# A nanobody against a bacterial BON domain-containing protein, one substitution at a time

The target is a bacterial BON domain-containing protein, or possibly one domain of it: MAADVEVRRMVLREIGKRHIDTSRLDVQVFHGVVYLRGTVSGMRGHDVDLKAEMEIIRRVLRQRPGVRDVVIDLIFR

The starting binder is a 119-residue nanobody: QLQLVESGGGLVQPGGSLRLSCEASGFTVRDSQMFWYRQAPGKQRELVAFISDIGEINYADSVKGRFTISRDNAKNTVYLQMNSLRPEDTAIYYCVTYYEVGPRIRRYWGKGTPVTVSS

Computed backbone of the complex, before any changes:
């Protein structure tokens, strides 16, 4: 099993557990580097600091096996 | 080819129930992250429910306690059981998955199944 495949699955699980709209989020994992690009939005009825939420996600991902770095290049809406 | 086919939508009275189905082909639901999204006329689409490849589940607050996401791996199908339906649940419901193309993760949206909750 390739390490990047497991990292991609783990990234999707962490993102899917958040109460944020990630339907326009682009994710790439290459050689243990996670790239998060595109747009992240708040959900109706949730008062979420999107930048803070994504920073939490970055820190969680950085702690996981197989993750060397997390690159964030996002538009927050 | 990757395909998601939603079914089970329709017209239902407030307080009623519907079960939506999303039959997948071209990939295995068991190994995938599966979502239900909905979009009402004139509104932004919103997450309804999520089930991960390892069975972790999340719901929008507006549907907790009323909706249940599940999957049947043998049928390669994801379900959304919707109970105690309200007029504000009226929307087109989409099944969505992420899938891998090399190092990149892509999104695939089904065509949707309409749900109308009305007296």
């Amino acid at each position: 099993m390739a390490a990047d495949v497991e990292v991609r699955r783990m990234v999707l699980r962490e993102i899917g557990k958040r109460h944020i709209d990630t339907s326009r989020l682009d994710v790439q994992v290459f050689h243990g580097v996670v790239y998060l690009r595109g747009t992240v939005s708040g959900m109706r009825g949730h008062d979420v600091d999107l930048k803070a939420e994504m920073e939490i996600i970055r820190r969680v991902l950085r702690q996981r096996p197989g993750v060397r770095d997390v690159v964030i290049d996002l538009i927050f809406r | 080819q990757l395909q998601l086919v939603e079914s089970g939508g329709g017209l239902v009275q407030p307080g009623g129930s519907l079960r939506l189905s999303c039959e997948a082909s071209g990939f295995t639901v068991r190994d995938s992250q599966m979502f239900w999204y909905r979009q009402a006329p004139g509104k932004q689409r919103e997450l309804v429910a999520f089930i991960s490849d390892i069975g972790e589940i999340n719901y929008a607050d507006s549907v907790k306690g009323r909706f249940t996401i599940s999957r049947d791996n043998a049928k390669n199908t994801v379900y959304l059981q919707m109970n105690s339906l309200r007029p504000e649940d009226t929307a087109i419901y989409y099944c969505v998955t992420y899938y891998e193309v090399g190092p990149r993760i892509r999104r695939y949206w089904g065509k949707g199944t309409p749900v109308t909750v009305s007296s």

The site on the target has three parts. A helix presents the basic residues Arg8, Arg9, Arg13 and Lys17 around Leu12, Ile15 and Gly16. A strand runs from Leu25 to Val29, and loops contribute His19, Asp21, Thr22, Ser23, Met43 and Arg44, among others. The binder's CDR1 and CDR2 loops face the helix, CDR3 spans helix and strand, and the framework meets the target's loops.

All structures and binding changes here are computed, and none is measured at the bench. Residues are numbered sequentially along each chain, without an antibody numbering scheme. Each mutant is made from the current lead, the best design so far, and compared with it.

## Phenylalanine 50 to tyrosine

For the mutant that changes phenylalanine 50 to tyrosine, the predicted verdict is an impaired binder. Phe50 in CDR2 rests against the target's Gly16, where the lack of a side chain lets a ring approach the helix closely. The mutant has no reliably modelled pose, so we can only infer that the added hydroxyl is hard to accommodate. Phe50 stays.

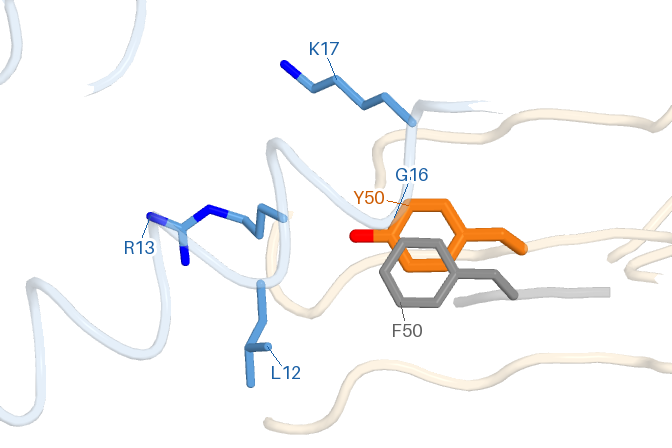
Phenylalanine 50 to tyrosine, with the old side chain in gray, the new one in orange, and target residues Leu12, Arg13, Gly16 and Lys17 in blue. Dashes in these pictures mark polar contacts in a single prediction; only those that persist from model to model count as bonds in the text.

## Arginine 107 to asparagine

If arginine 107 to asparagine is engineered into the binder, the target is expected to find it an essentially unchanged partner. Arg107 in CDR3 hydrogen-bonds to the target's backbone at Ser23 and Leu25. Asparagine bonds at Thr22 and Ser23 instead and still lies against Ser23, suggesting that a neutral amide can do this job. Some contacts disappear elsewhere, including the backbone bond from binder Pro103 to target Val29. The substitution is not carried forward.

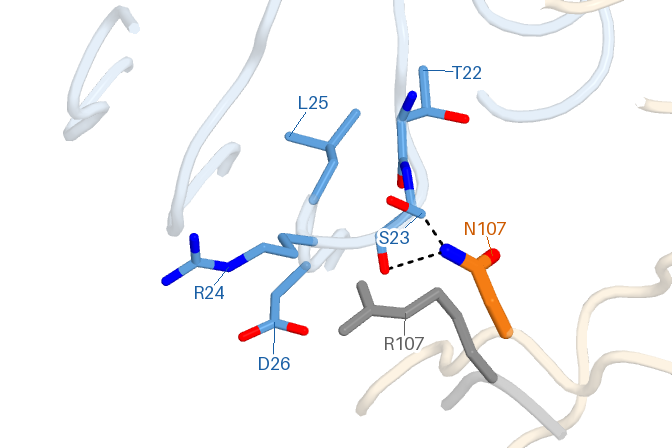
Arginine 107 to asparagine, beside target residues Thr22 through Asp26.

## Arginine 104 to glycine

If you change arginine 104 to glycine, predicted binding goes down. Arg104 in CDR3 only grazes the target's Val27 and Gln28, and the mutant cannot be placed with confidence, so contacts do not explain the loss. Glycine may make the loop too flexible to pair well with the target's strand. The current lead stands.

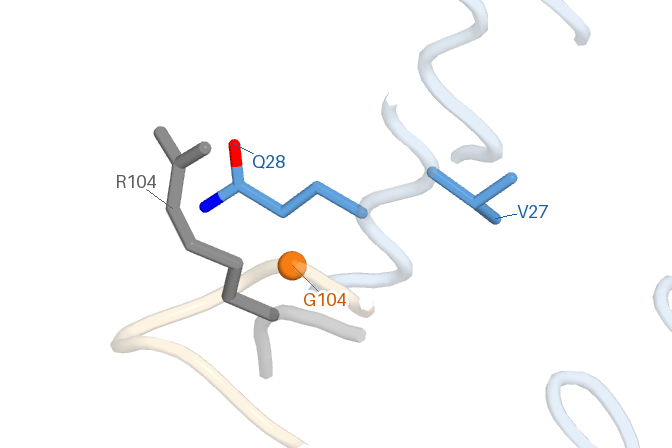
Arginine 104 to glycine, laid onto the earlier design's pose near target Val27 and Gln28.

## Glycine 102 to glutamine

With glycine 102 changed to glutamine, the complex is predicted to form less readily. Gly102 in CDR3 makes only glancing contact with the target's Arg8, and no dependable pose emerges for the mutant. Glycine allows backbone angles that other residues disfavor, and the loop may need that freedom just before the binder's Pro103. Gly102 is retained.

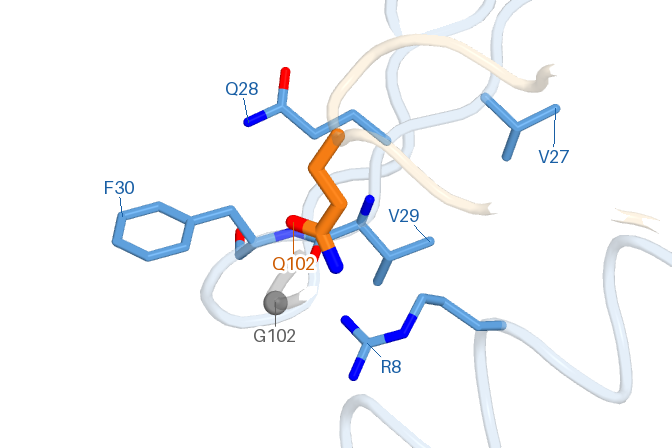
Glycine 102 to glutamine, overlaid on the earlier pose with target Arg8 and Val27 through Phe30.

## Asparagine 58 to leucine

In the asparagine 58 to leucine mutant, modelled binding is weaker than in the current lead. Asn58 in CDR2 lies against the target's Lys17 and hydrogen-bonds to its backbone and to His19. Leucine is similar in size, but its side chain cannot form hydrogen bonds. That is a plausible cause, although the mutant's pose is uncertain. Asn58 stays.

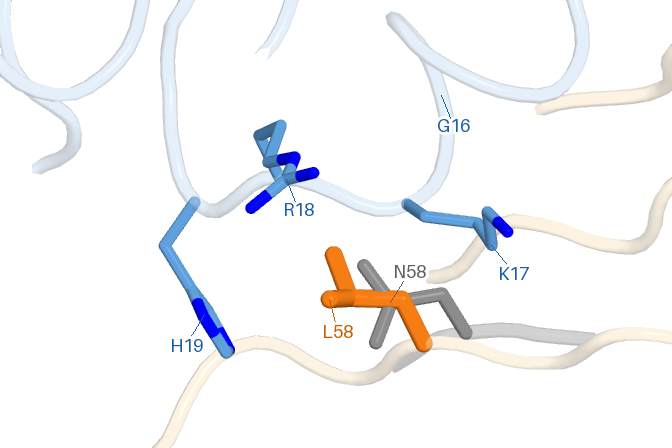
Asparagine 58 to leucine, next to target Gly16, Lys17, Arg18 and His19.

## Glutamine 33 to aspartate

For glutamine 33 to aspartate, the computed verdict is a poorer binder. Gln33 in CDR1 hydrogen-bonds to the backbone of the target's Arg9 and touches Leu12. An acid might seem attractive beside an arginine-rich helix, but aspartate is shorter and cannot donate a hydrogen bond to a backbone carbonyl. With no trustworthy pose for the mutant, this remains an inference. The substitution is dropped.

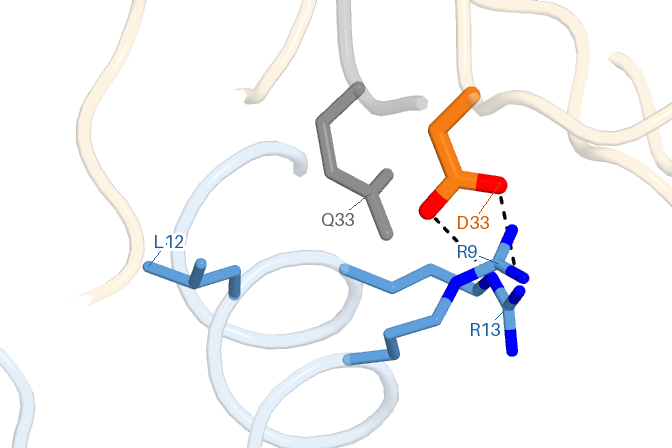
Glutamine 33 to aspartate, facing target Arg9, Leu12 and Arg13.

## Isoleucine 105 to alanine

If isoleucine 105 to alanine is built into the binder, the target is predicted to find it a tighter partner. Ile105 in CDR3 presses against the target's Arg8, Leu12 and Val27 and shares a backbone hydrogen bond with Val27. Alanine keeps all of this except the packing against Val27.

Elsewhere, salt bridges appear from binder Arg45 to target Asp21 and from binder Glu100 to target Arg9. The smaller side chain may let the surrounding surfaces settle together. This mutant becomes the current lead.

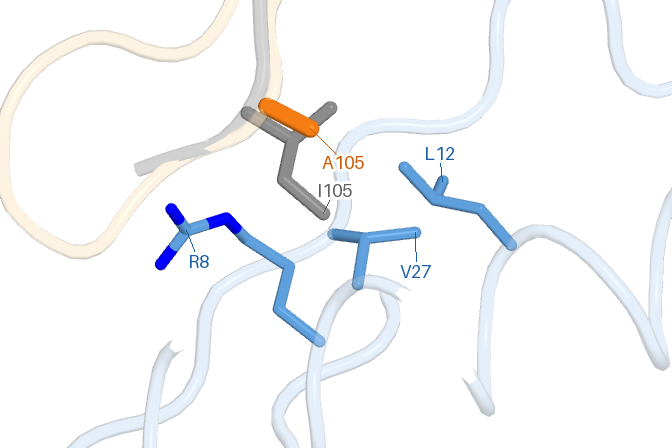
Isoleucine 105 to alanine, among target Arg8, Leu12 and Val27.

## Glutamate 100 to tyrosine

If you change glutamate 100 to tyrosine, computed binding falls. In the current lead, Glu100 in CDR3 forms salt bridges with the target's Arg8 and Arg9. Tyrosine replaces the negative charge with a bulky neutral ring, and the mutant has no well-defined pose. Lost charge pairing is the likely cost, and Glu100 stays.

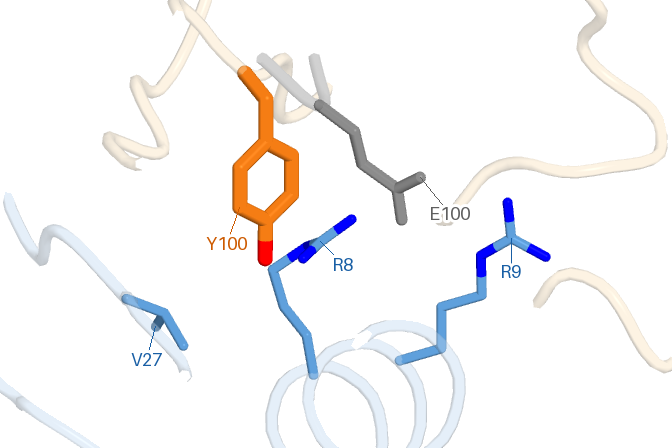
Glutamate 100 to tyrosine, laid onto the earlier pose beside target Arg8, Arg9 and Val27.

## Arginine 107 to aspartate

With arginine 107 changed to aspartate, the complex is expected to form far less readily. The binder's Arg107 now hydrogen-bonds to the backbone of target Ser23 and lies along Ser23 and Arg24. The mutant cannot be positioned reliably. Since the similarly sized asparagine is tolerated in the starting design, the trouble probably comes from putting a negative charge with no hydrogen-bond donor near backbone carbonyls. The current lead is unchanged.

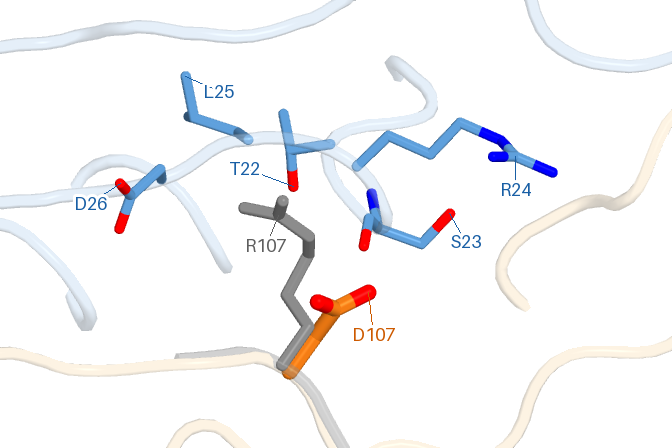
Arginine 107 to aspartate, overlaid on the earlier pose along target Thr22 through Asp26.

## Tyrosine 98 to tryptophan

In the tyrosine 98 to tryptophan mutant, predicted binding is far stronger than in the current lead. Tyr98 in CDR3 touches the target's Leu12 and hydrogen-bonds to the backbone of Thr22 and Leu25. Tryptophan bonds to the backbone of Leu12 instead, and its larger ring contacts Leu12, Ile15 and Val27. It probably fills the hydrophobic patch between helix and strand more completely.

Other contacts shift too. The binder's Tyr37 and Gln44 now reach target Met43, and binder Gln33 gains a bond to the backbone of target Arg13. The losses include the salt bridge from binder Glu56 to target Lys17. Trp98 joins Ala105 in the current lead.

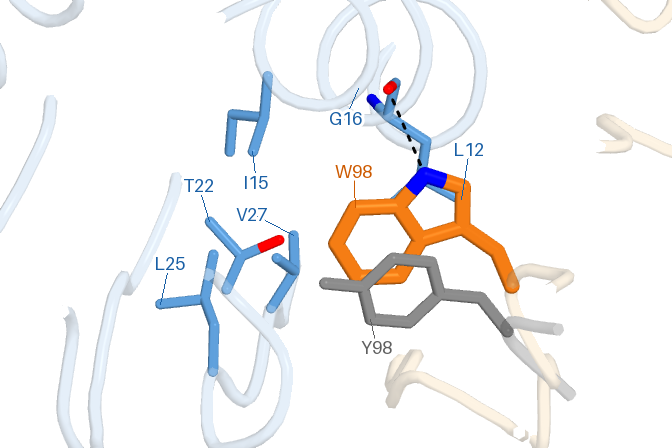
Tyrosine 98 to tryptophan, with target Leu12, Ile15, Gly16, Thr22, Leu25 and Val27.

## Glutamine 33 to isoleucine

The predicted verdict on glutamine 33 to isoleucine is an impaired binder. Isoleucine preserves the packing against the target's Leu12 and Arg13 but gives up the hydrogen bonds to the backbone of Arg9 and Arg13. New salt bridges, from binder Asp53 to target Arg9 and binder Glu56 to target Lys17, do not compensate. Together with the aspartate mutant, this suggests that position 33 needs a hydrogen-bond donor. Gln33 is kept.

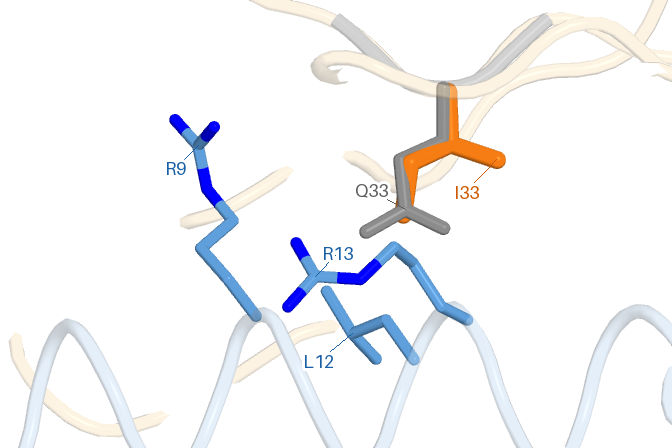
Glutamine 33 to isoleucine, beside target Arg9, Leu12 and Arg13.

## Arginine 104 to glutamine

If arginine 104 to glutamine is introduced, the target is expected to find the binder a looser partner. Although it makes little contact in the starting design, Arg104 now forms a salt bridge with the target's Asp26 and leans on Gln28. Glutamine keeps only the Gln28 contact, which points to the charge as the useful feature. Arg104 stays.

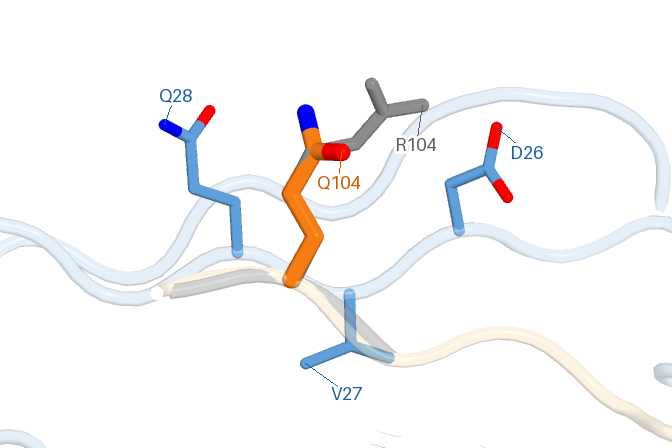
Arginine 104 to glutamine, alongside target Asp26, Val27 and Gln28.

## Serine 52 to tryptophan

If you change serine 52 to tryptophan, predicted binding drops sharply. Ser52 in CDR2 sits against the target's Arg13, and tryptophan reaches Lys17 as well. However, the binder's Ile54 loses its packing against target Arg13, and binder Gln33 loses its bond to that residue's backbone. In the framework, Gln44 loses a bond to target Gly42 while Glu46 gains a salt bridge with target Arg44. The large ring probably displaces its neighbors from the helix. Ser52 is retained.

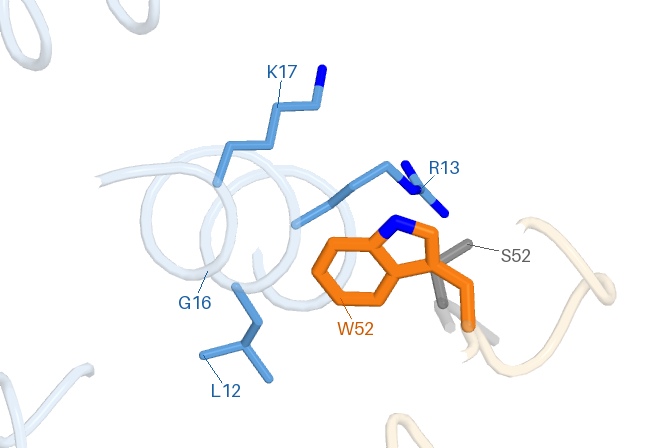
Serine 52 to tryptophan, facing target Leu12, Arg13, Gly16 and Lys17.

## Arginine 107 to glutamine

With arginine 107 changed to glutamine, the complex is predicted to form more readily. In the current lead, Arg107 hydrogen-bonds to the target's Thr22 and rests on Ser23. Glutamine keeps these contacts and adds a hydrogen bond to the Ser23 backbone.

A neutral amide of this length seems to suit the loop. Glutamine may reach better than asparagine, but the two are tried in different leads, so the comparison is indirect. Gln107 is carried forward.

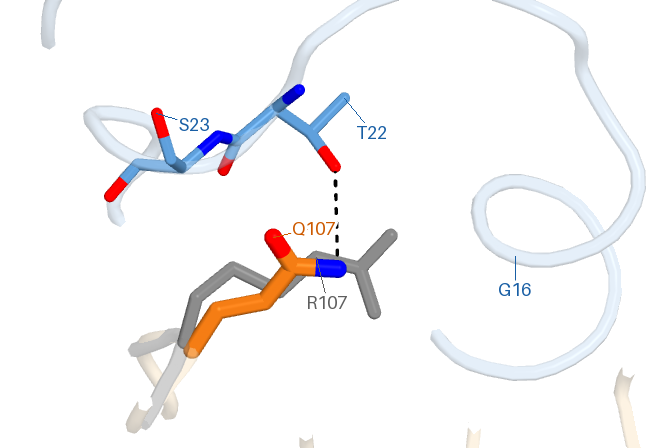
Arginine 107 to glutamine, with target Gly16, Thr22 and Ser23.

## Arginine 106 to phenylalanine

In the arginine 106 to phenylalanine mutant, modelled binding is about as strong as in the current lead. Arg106 in CDR3 lies against the target's Asp26 without forming a salt bridge. Phenylalanine only brushes target Leu25, and binder Leu47 loses its contact with target His19. The side chain at 106 appears to contribute little, and the lead keeps arginine.

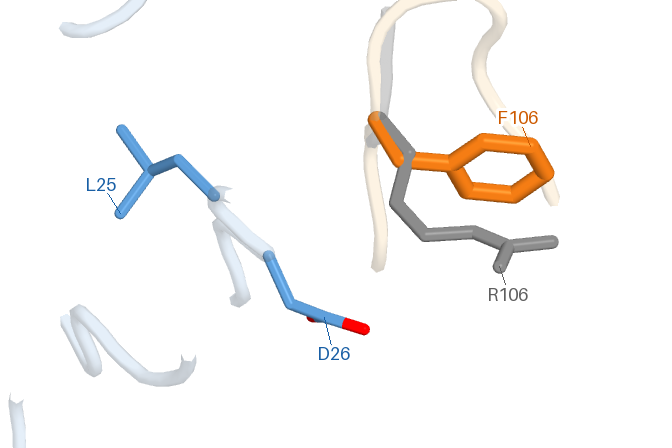
Arginine 106 to phenylalanine, near target Leu25 and Asp26.

## Glutamate 100 to histidine

For glutamate 100 to histidine, the computed verdict is a weaker binder. Glu100 forms salt bridges with the target's Arg8 and Arg9 and touches Leu12. Histidine, which is mostly neutral, keeps only a hydrogen bond and packing with Arg8. Among other shifts, binder Asp53 gains a salt bridge with target Arg9, while binder Trp98 loses its bond to the backbone of target Leu12. Hydrogen bonding apparently cannot replace the charge pairing here. Glu100 stays.

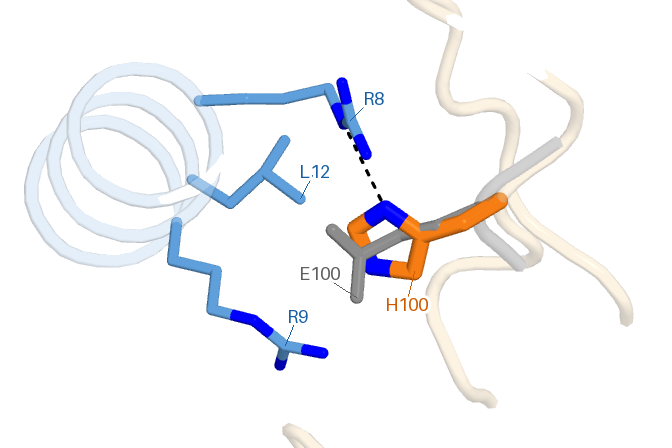
Glutamate 100 to histidine, beside target Arg8, Arg9 and Leu12.

## Glutamate 100 to lysine

If glutamate 100 to lysine is engineered into the binder, the target is predicted to find it a far looser partner. No reliable pose is obtained, but lysine would put a positive charge where glutamate pairs with the target's Arg8 and Arg9. Repulsion would explain why reversing the charge costs more than removing it with tyrosine or histidine. The substitution is dropped.

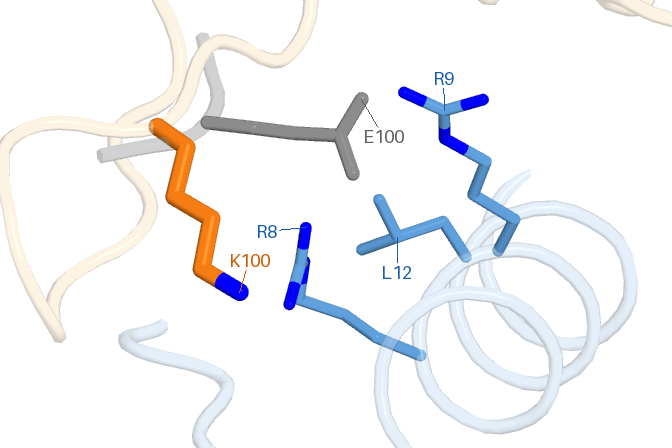
Glutamate 100 to lysine, laid onto the earlier pose with target Arg8, Arg9 and Leu12.

## The final design

The best design combines isoleucine 105 to alanine, tyrosine 98 to tryptophan and arginine 107 to glutamine, all in CDR3. Its interface is modelled with confidence, and it is predicted to bind far better than the starting nanobody.

Its sequence is: QLQLVESGGGLVQPGGSLRLSCEASGFTVRDSQMFWYRQAPGKQRELVAFISDIGEINYADSVKGRFTISRDNAKNTVYLQMNSLRPEDTAIYYCVTWYEVGPRARQYWGKGTPVTVSS

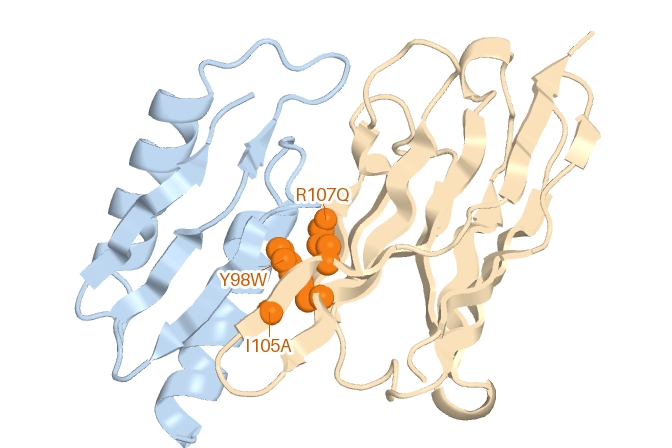
The whole final complex, with the target in pale blue, the binder in pale orange, and the side chains that differ from the start as orange spheres.

## What this target wants from a binder

In CDR3, the predictions favor tryptophan at 98 over the target's Leu12, Ile15 and Val27, with a small residue at 105 whose backbone pairs with the target's strand. They also favor matched charges: glutamate at 100 for target Arg8 and Arg9, and arginine at 104 for target Asp26. Glutamines at binder positions 33 and 107 supply hydrogen bonds to the target's backbone. In CDR2, the preferred residues are phenylalanine at 50, a small side chain at 52 and, at least in the starting design, asparagine at 58. Position 106 appears more tolerant.

The predictions argue most strongly against a positive charge at binder position 100, an acid at 107 and a bulky ring at 52. They also disfavor neutralizing 100 or 104, replacing Gly102 with glutamine, adding a hydroxyl to Phe50, and removing the amide at 33 or 58. Although the target's helix is basic, an acid seems to help only where it can pair with a charged side chain without displacing a hydrogen-bond donor.